User: The target is dynein light chain from leotiomyceta: MSNAPVSETRLKQIATDACDHALQNAESYVHSSTEKWNNEIIQAILKALISETTVPPHNQPNYKYAVNSTIIQHTPTVSRPADSADSSPSDESSGPRGGRRGMHSASGAFWNNEKDGMWSFKYEAGEKKGLDVVISVMWISIA

The starting antibody Fv, numbered sequentially along each chain, is: VH: EVKLQESGPSLVKPSQTLSLTCSVTGDSIDDDGPSWIRQFPGNRLEYMGFVYLGGTSYYNPSLKSRISITRDTSKNQYYLDLNSVTTEDTAVYYCANRPGDYWGQGTTVTVSS VL: DIELTQSPATLSVTPGNSVSISCRASQSLSFGEYFDLIFWYQQKSHESPRLLIKYGDMSASGIPSRFSGSGSGTDFTLSINSVETEDLAVYFCQQSLLYPSTFGGGTKLEIK

Folding the sequences together gives this model.
Amino acid sequence: MSNAPVSETRLKQIATDACDHALQNAESYVHSSTEKWNNEIIQAILKALISETTVPPHNQPNYKYAVNSTIIQHTPTVSRPADSADSSPSDESSGPRGGRRGMHSASGAFWNNEKDGMWSFKYEAGEKKGLDVVISVMWISIA
Amino acid sequence: EVKLQESGPSLVKPSQTLSLTCSVTGDSIDDDGPSWIRQFPGNRLEYMGFVYLGGTSYYNPSLKSRISITRDTSKNQYYLDLNSVTTEDTAVYYCANRPGDYWGQGTTVTVSS
Amino acid sequence: DIELTQSPATLSVTPGNSVSISCRASQSLSFGEYFDLIFWYQQKSHESPRLLIKYGDMSASGIPSRFSGSGSGTDFTLSINSVETEDLAVYFCQQSLLYPSTFGGGTKLEIK
Repeated sequence: MSNAPVSETRLKQIATDACDHALQNAESYVHSSTEKWNNEIIQAILKALISETTVPPHNQPNYKYAVNSTIIQHTPTVSRPADSADSSPSDESSGPRGGRRGMHSASGAFWNNEKDGMWSFKYEAGEKKGLDVVISVMWISIA
Repeated sequence: EVKLQESGPSLVKPSQTLSLTCSVTGDSIDDDGPSWIRQFPGNRLEYMGFVYLGGTSYYNPSLKSRISITRDTSKNQYYLDLNSVTTEDTAVYYCANRPGDYWGQGTTVTVSS
Repeated sequence: DIELTQSPATLSVTPGNSVSISCRASQSLSFGEYFDLIFWYQQKSHESPRLLIKYGDMSASGIPSRFSGSGSGTDFTLSINSVETEDLAVYFCQQSLLYPSTFGGGTKLEIK
């Protein structure tokens, strides 16, 4: 937080806006679209960070960035055990909702702890679309 | 949500110093302060400068030694001083966050004898 | 400084029709061959500017889809499809590639 290139509040805005924009026309998780969505999310985040951290006297960014975006499809909630009678159509297939699995992710780097860092964010506004997006941003100071 | 508001005198005499305040409320803008931007009669916009997180400032070279931008982080306020004004400094003065998604309402300053 | 030239200076349009506003930069606004550091603003009478388009082609939050940006390098366009009466405003482009950041001279959109 204290060594981030912009405030944490601004990082959250940037990531949320990127996801909202990339997913604005998506109604549901479509696996074949995920590469396009991820590319758009990553580019929007990079554009914002680069433009907001390129200041005088340097007309170049003060940081190198790496951005990872992971789109997670929600799984259906099963009202009874999956391997019992699952082959039959079930009137217990409830309306649209997704189950979620726990997830842990970690990253490490050999860098300058005072100037370099990482921030992670989970975009949850895709609930109606049956997906979440997990964003990780790394910055490495070059000035 | 960030909210910015400019304040200060609406009339300044030539050769005096124009002093304006930008008050920021809502989320803190802790890294860099807002930019000062002015709009002349006829709609032309001019970027004036801002203050860095560490307290040093960037100034548009066109305003060079006439401009000073400072801050009081305890009040979340940012100050613009423009020295030796002339009628050509008559404008609406805005503060805006550096990305440009939040602007104050602007304050009209007339420089007239 | 990077000079931005907008054209036309004034547009007059009937609601429902579409318009395009041009912004030409004195040098390329491309950063690293990835994107362009140009922004579009709307300013209604007696209001402050409102961000419409960032990075040349990305809509700002809450902006109607009839506004879109395009172009690359030195030539950029703001398009307004199916203009509405509430779109009466002055429109500005801004570059943030090099300091000082600079603005175009504005384009006044009038509604017939």

Model: All structures and binding changes here are computed predictions, not measurements.

User: The first trial pairs heavy-chain p.Asp31Glu with light-chain p.Met58Ile. Asp31 hydrogen-bonds to target Ser7's backbone, and Met58 rests against target His21 and Ala44. The variant and the starting design bind about equally: true or false?

Model: False; predicted binding is far worse. No reliable binding arrangement emerges, so contacts cannot explain why. The starting design remains the current lead.

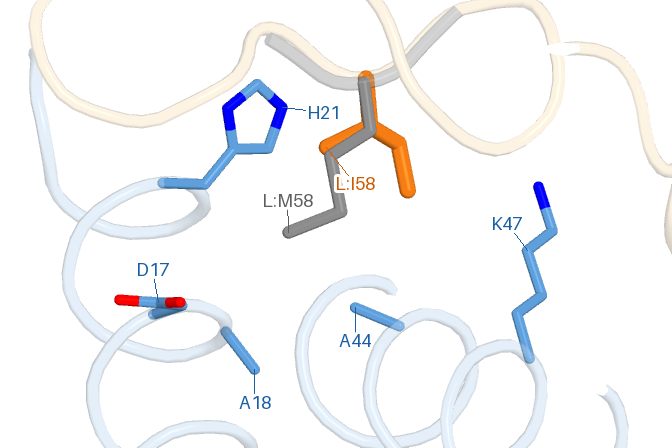
Light-chain p.Met58Ile is shown with the old side chain gray, the new orange, and target residues, including His21 and Ala44, blue. Each close-up shows one of several predicted models, with close polar atoms joined by dashes; the text goes by what most predictions agree on, which may be fewer bonds.

User: Next come heavy-chain p.Asp101Ser and light-chain p.Phe35Leu and p.Tyr99Leu. On the target, Asp101 salt-bridges Arg10, Phe35 touches Lys47 and Ile50, and Tyr99 meets Pro56. What's the effect on binding?

Model: Negative, and strongly so in the prediction. The new contacts are uncertain, though serine cannot form a salt bridge and leucine offers less packing surface.

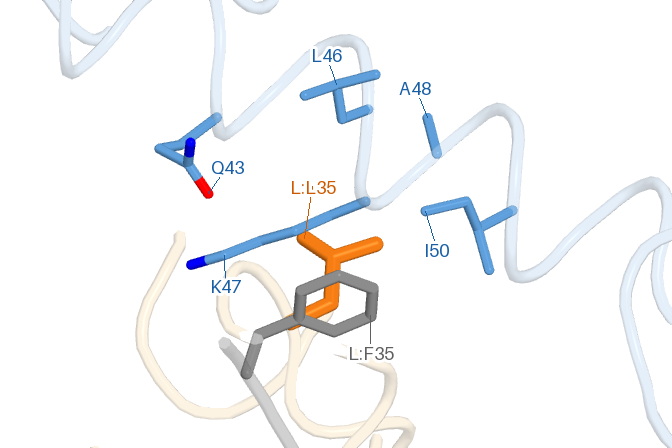
Light-chain p.Phe35Leu is overlaid on the earlier pose beside target Lys47 and Ile50.

User: Take heavy-chain p.Tyr58Phe with light-chain p.Phe35Trp and p.Leu98Tyr. Tyr58 touches target Pro56, Phe35 target Lys47 and Ile50, and Leu98 target Asn59. Could these cost some grip?

Model: Yes, the modelled grip loosens sharply, with no dependable pose. The larger light-chain residues might crowd the interface.

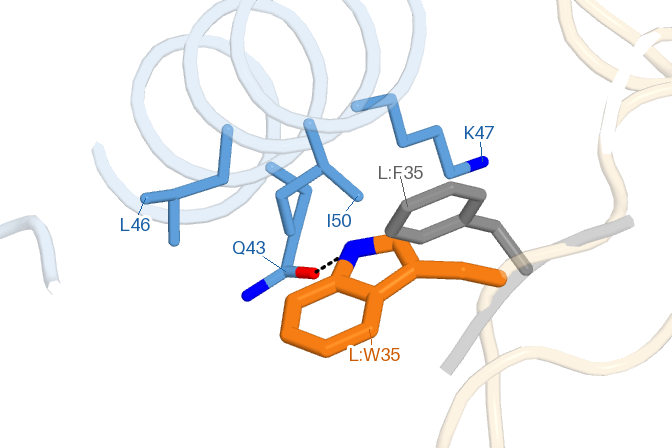
Light-chain p.Phe35Trp appears near target Gln43, Lys47 and Ile50.

User: Heavy-chain p.Arg98Asp replaces a residue hydrogen-bonded to target Glu52's backbone, and light-chain p.Phe35Met replaces the ring on target Lys47 and Ile50. Does this variant bind more tightly than the current lead?

Model: No, it is predicted to bind far less tightly. Its placement is unresolved, but aspartate cannot donate arginine's hydrogen bond and might repel target Glu52.

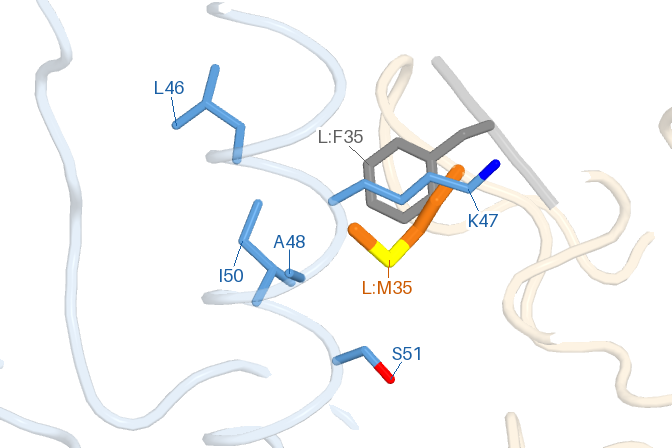
Light-chain p.Phe35Met is drawn with target Lys47, Ile50 and Ser51.

User: Light-chain Phe35 lies on target Lys47 and Ile50, while light-chain framework Lys54 salt-bridges target Asp17. Categorise p.Phe35Leu plus p.Lys54Gln: affinity-enhancing, affinity-reducing or affinity-neutral.

Model: Strongly affinity-reducing, as computed. No convincing complex forms, so the lost ring, the lost charge or both could be responsible.

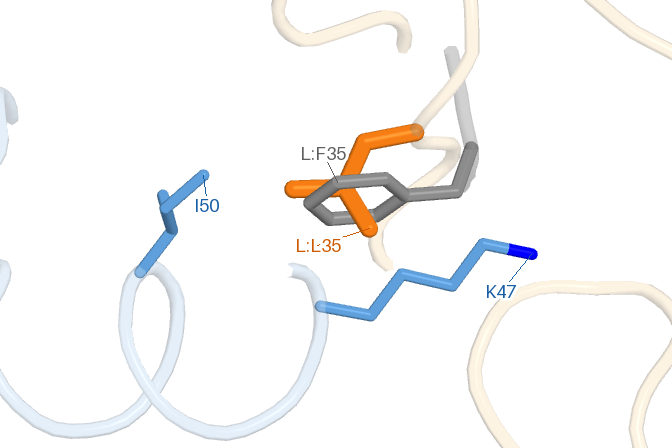
Light-chain p.Phe35Leu sits beside target Lys47 and Ile50.

User: Imagine the current lead with only heavy-chain p.Phe50Leu and light-chain p.Lys54Thr and p.Tyr55Met. Phe50 has no consistent contact, Lys54 pairs with target Asp17, and Tyr55 lies against target Lys47 and Ala48. How would affinity compare?

Model: Expected affinity is much lower. Methionine may cover that helix less well than a flat ring, but there is no trustworthy structure to check.

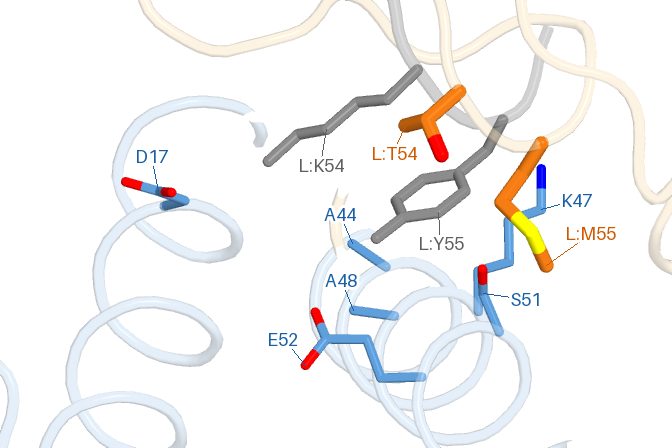
Light-chain p.Tyr55Met and p.Lys54Thr appear with target Asp17, Lys47 and Ala48.

User: Light-chain p.Met58Ile changes the residue on target His21 and Ala44, and light-chain p.Tyr99Ser the one on target Pro56. Binding stays about equal: true or false?

Model: False; modelled binding is far worse. The pose is uncertain, though serine may be too small to cover the proline.

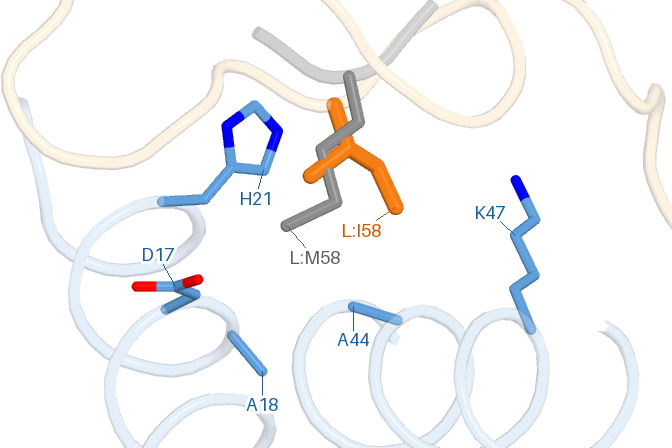
Light-chain p.Met58Ile is shown near target Asp17, His21 and Ala44.

User: Consider heavy-chain p.Leu53Lys and p.Tyr58Trp with light-chain p.Phe31Lys. Leu53 has no stable contact, Tyr58 touches target Pro56, and Phe31 touches target Ile50 and Pro61. What's the effect?

Model: Positive, by a large predicted margin, and this becomes the current lead. Heavy-chain Lys53 hydrogen-bonds to target Ala4's backbone, while heavy-chain Trp58 stays on target Pro56. Light-chain Lys31 still touches target Ile50 and bonds to target Asn59's backbone. Lysine plausibly suits these loops because its long stem can pack while its tip reaches exposed carbonyls. No single replacement can take the credit.

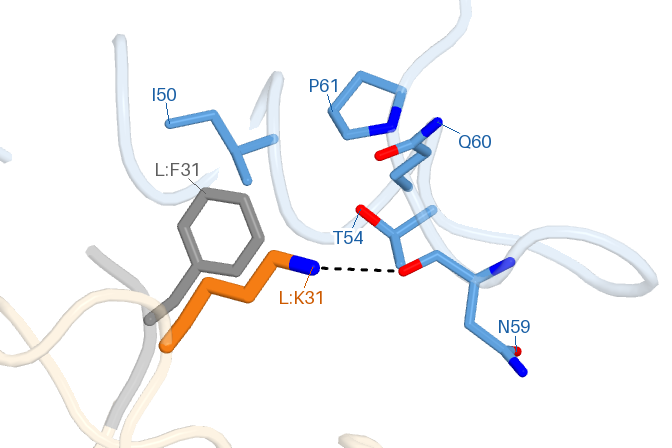
Light-chain p.Phe31Lys is drawn with target Ile50, Asn59 and Pro61.

User: Heavy-chain Arg98 bonds to target Glu52's backbone, and light-chain Leu37 touches target Ser51. Could p.Arg98Tyr with p.Leu37Met cost some grip?

Model: Yes, the predicted grip loosens greatly. Tyr98 hydrogen-bonds to target Ser51 and rests on Ser51 and Glu52, while Met37 keeps the Ser51 contact. Losing arginine's backbone bond and its positive charge near a glutamate may outweigh the additions.

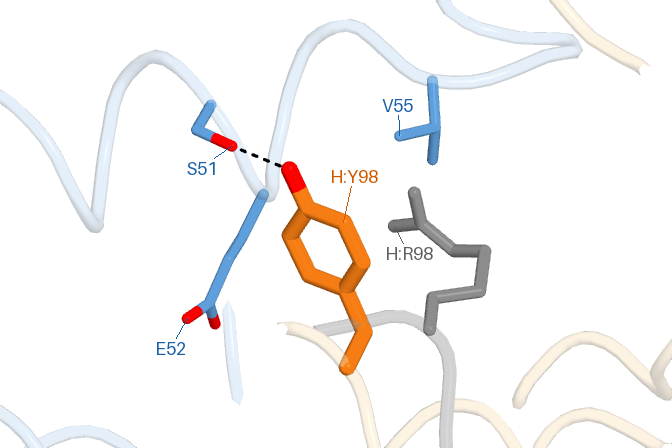
Heavy-chain p.Arg98Tyr appears beside target Ser51, Glu52 and Val55.

User: Now take heavy-chain p.Asp30Gln, p.Tyr52Arg and p.Asp101Glu. Asp30 has no regular partner, Tyr52 covers target Val55 and Pro56 and bonds to the latter's backbone, and Asp101 pairs with target Arg10 near target Asp17. Does the variant bind more tightly?

Model: No, far less tightly in the prediction. Gln30 remains unengaged, and Glu101 keeps both the salt bridge and the like-charged neighbour. Arg52 retains the hydrogen bond but loses the packing, suggesting that this nonpolar patch prefers a ring.

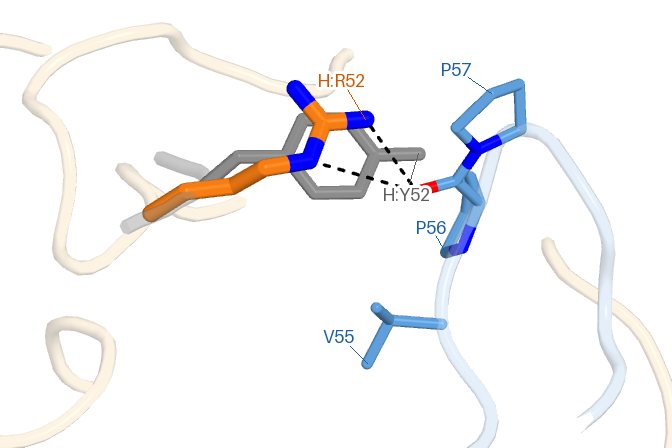
Heavy-chain p.Tyr52Arg is shown with target Val55, Pro56 and Pro57.

User: Heavy-chain Pro99 touches target Arg10 and Glu52, while light-chain Gly32 has no lasting contact. How would you categorise p.Pro99Ala plus p.Gly32Leu?

Model: Affinity-enhancing, as modelled, so both join the current lead. Ala99 keeps only target Glu52, and Leu32 reaches target Pro61. Elsewhere, heavy-chain Phe50 gains target Pro56, light-chain Lys31 meets target Thr54, and light-chain Tyr34 hydrogen-bonds to target Gln43. Broader packing on the target loop probably helps, though neither replacement is tested alone.

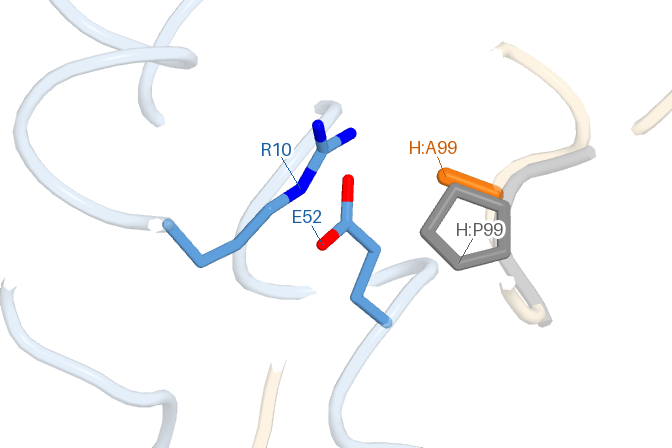
Heavy-chain p.Pro99Ala appears with target Arg10 and Glu52.

User: Imagine adding only heavy-chain p.Gly33Ser and light-chain p.Phe35Met. Gly33 has no consistent contact, and Phe35 rests on target Lys47 and Ile50. How would affinity compare?

Model: Predicted affinity is much lower. Ser33 finds no steady partner, while Met35 keeps both contacts and adds target Ser51. Despite some new bonds elsewhere, heavy-chain Tyr52 loses its bond to target Pro56, and light-chain Tyr34 its bond to target Gln43. Phenylalanine's shape may help seat the antibody, which would fit the setbacks involving leucine and tryptophan too.

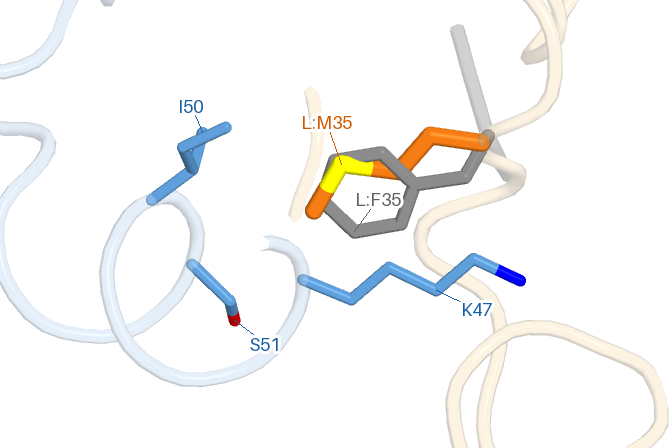
Light-chain p.Phe35Met sits near target Lys47, Ile50 and Ser51.

User: Next are heavy-chain p.Trp58Val and light-chain p.Glu33Asp and p.Met58Ile. Trp58 touches target Pro56, Glu33 nothing consistently, and Met58 target His21 and Ala44. This binds about as well as the current lead: true or false?

Model: False; computed binding is far worse. Light-chain Ile58 keeps methionine's partners and Asp33 stays unengaged. Heavy-chain Val58 loses target Pro56, however, while heavy-chain Phe50 leaves that loop and Tyr52 loses its bond to it. Valine is probably too short to support this aromatic cluster.

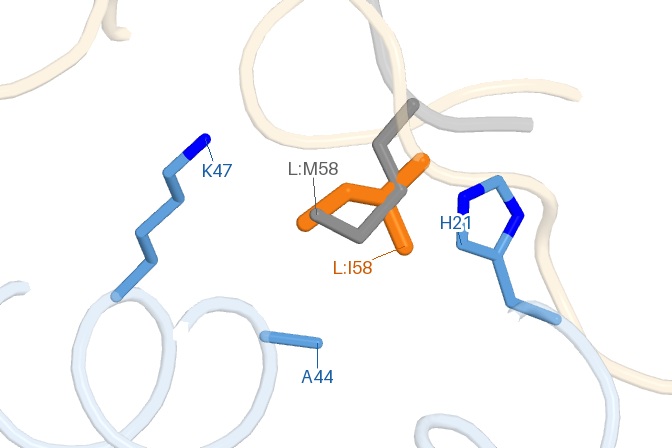
Light-chain p.Met58Ile is drawn beside target His21, Ala44 and Lys47.

User: Consider light-chain p.Lys54Met, p.Tyr55Glu and p.Met58Trp. On the target, Lys54 now only grazes Asp17, Tyr55 covers Lys47 and Ala48, and Met58 meets His21 and Ala44. What's the effect?

Model: Negative, with a large predicted loss and no settled pose. Glutamate may pack poorly on the helix, or tryptophan may be too bulky.

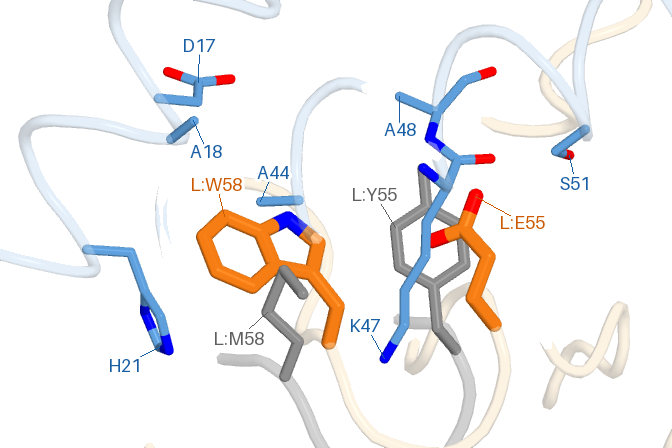
Light-chain p.Met58Trp and p.Tyr55Glu appear with target His21, Ala44, Lys47 and Ala48.

User: Take heavy-chain p.Ser28Ala and p.Asp101Trp with light-chain p.Tyr99Arg. Ser28's backbone bonds to target Ser7, Asp101 pairs with target Arg10 near target Asp17, and Tyr99 touches target Pro56. Could these cost some grip?

Model: Yes, the modelled grip loosens sharply, and the pose shifts. Ala28 only brushes target Thr9, Trp101 lies against target Arg10 and Asp17, and Arg99 keeps target Pro56 while bonding to target Thr54's backbone. The lost salt bridge may contribute, as may the loss of heavy-chain Phe50's packing and Tyr52's hydrogen bond.

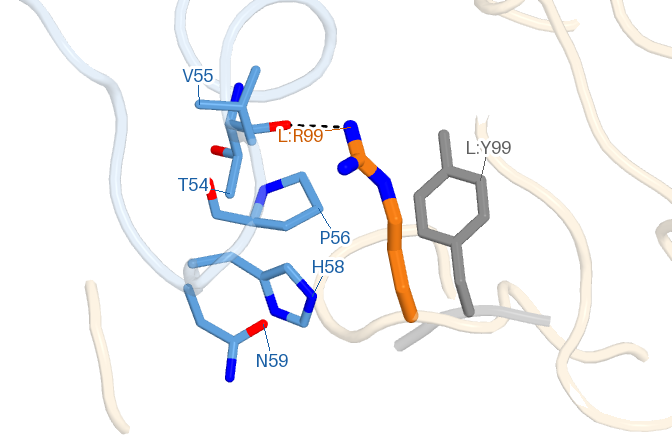
Light-chain p.Tyr99Arg is shown near target Thr54, Val55 and Pro56.

User: Which design is best overall?

Model: The one carrying heavy-chain p.Leu53Lys, p.Tyr58Trp and p.Pro99Ala with light-chain p.Phe31Lys and p.Gly32Leu, predicted to bind far better than the start: VH: EVKLQESGPSLVKPSQTLSLTCSVTGDSIDDDGPSWIRQFPGNRLEYMGFVYKGGTSWYNPSLKSRISITRDTSKNQYYLDLNSVTTEDTAVYYCANRAGDYWGQGTTVTVSS VL: DIELTQSPATLSVTPGNSVSISCRASQSLSKLEYFDLIFWYQQKSHESPRLLIKYGDMSASGIPSRFSGSGSGTDFTLSINSVETEDLAVYFCQQSLLYPSTFGGGTKLEIK

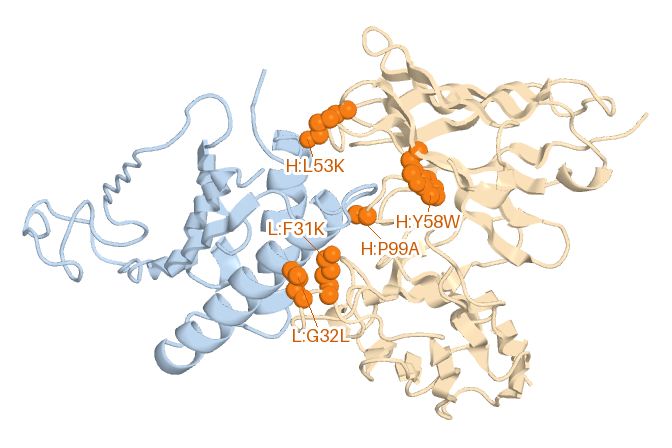
The final complex shows the target pale blue, the binder pale orange, and side chains differing from the start as orange spheres.

User: What does this target want from a binder?

Model: The predictions favor aromatic rings around the target's Val55 and Pro56: heavy-chain Phe50, Tyr52 and Trp58 in CDR-H2, plus light-chain Tyr99. Further along that loop, they favor a long hydrogen-bond donor at light-chain 31 for target Asn59, and a nonpolar side chain at light-chain 32 for target Pro61.

On the target helices, they favor light-chain Tyr34, Phe35 and Tyr55 around Lys47, and flexible light-chain Met58 against His21 and Ala44. CDR-H3 supplies polar anchors: heavy-chain Arg98 for target Glu52's backbone, Asp101 for target Arg10, and Tyr102 for target Gln13.

They argue against shrinking those rings, replacing light-chain Phe35 or Met58, or removing the CDR-H3 charges. Because every trial combines replacements, each single-position preference remains an inference.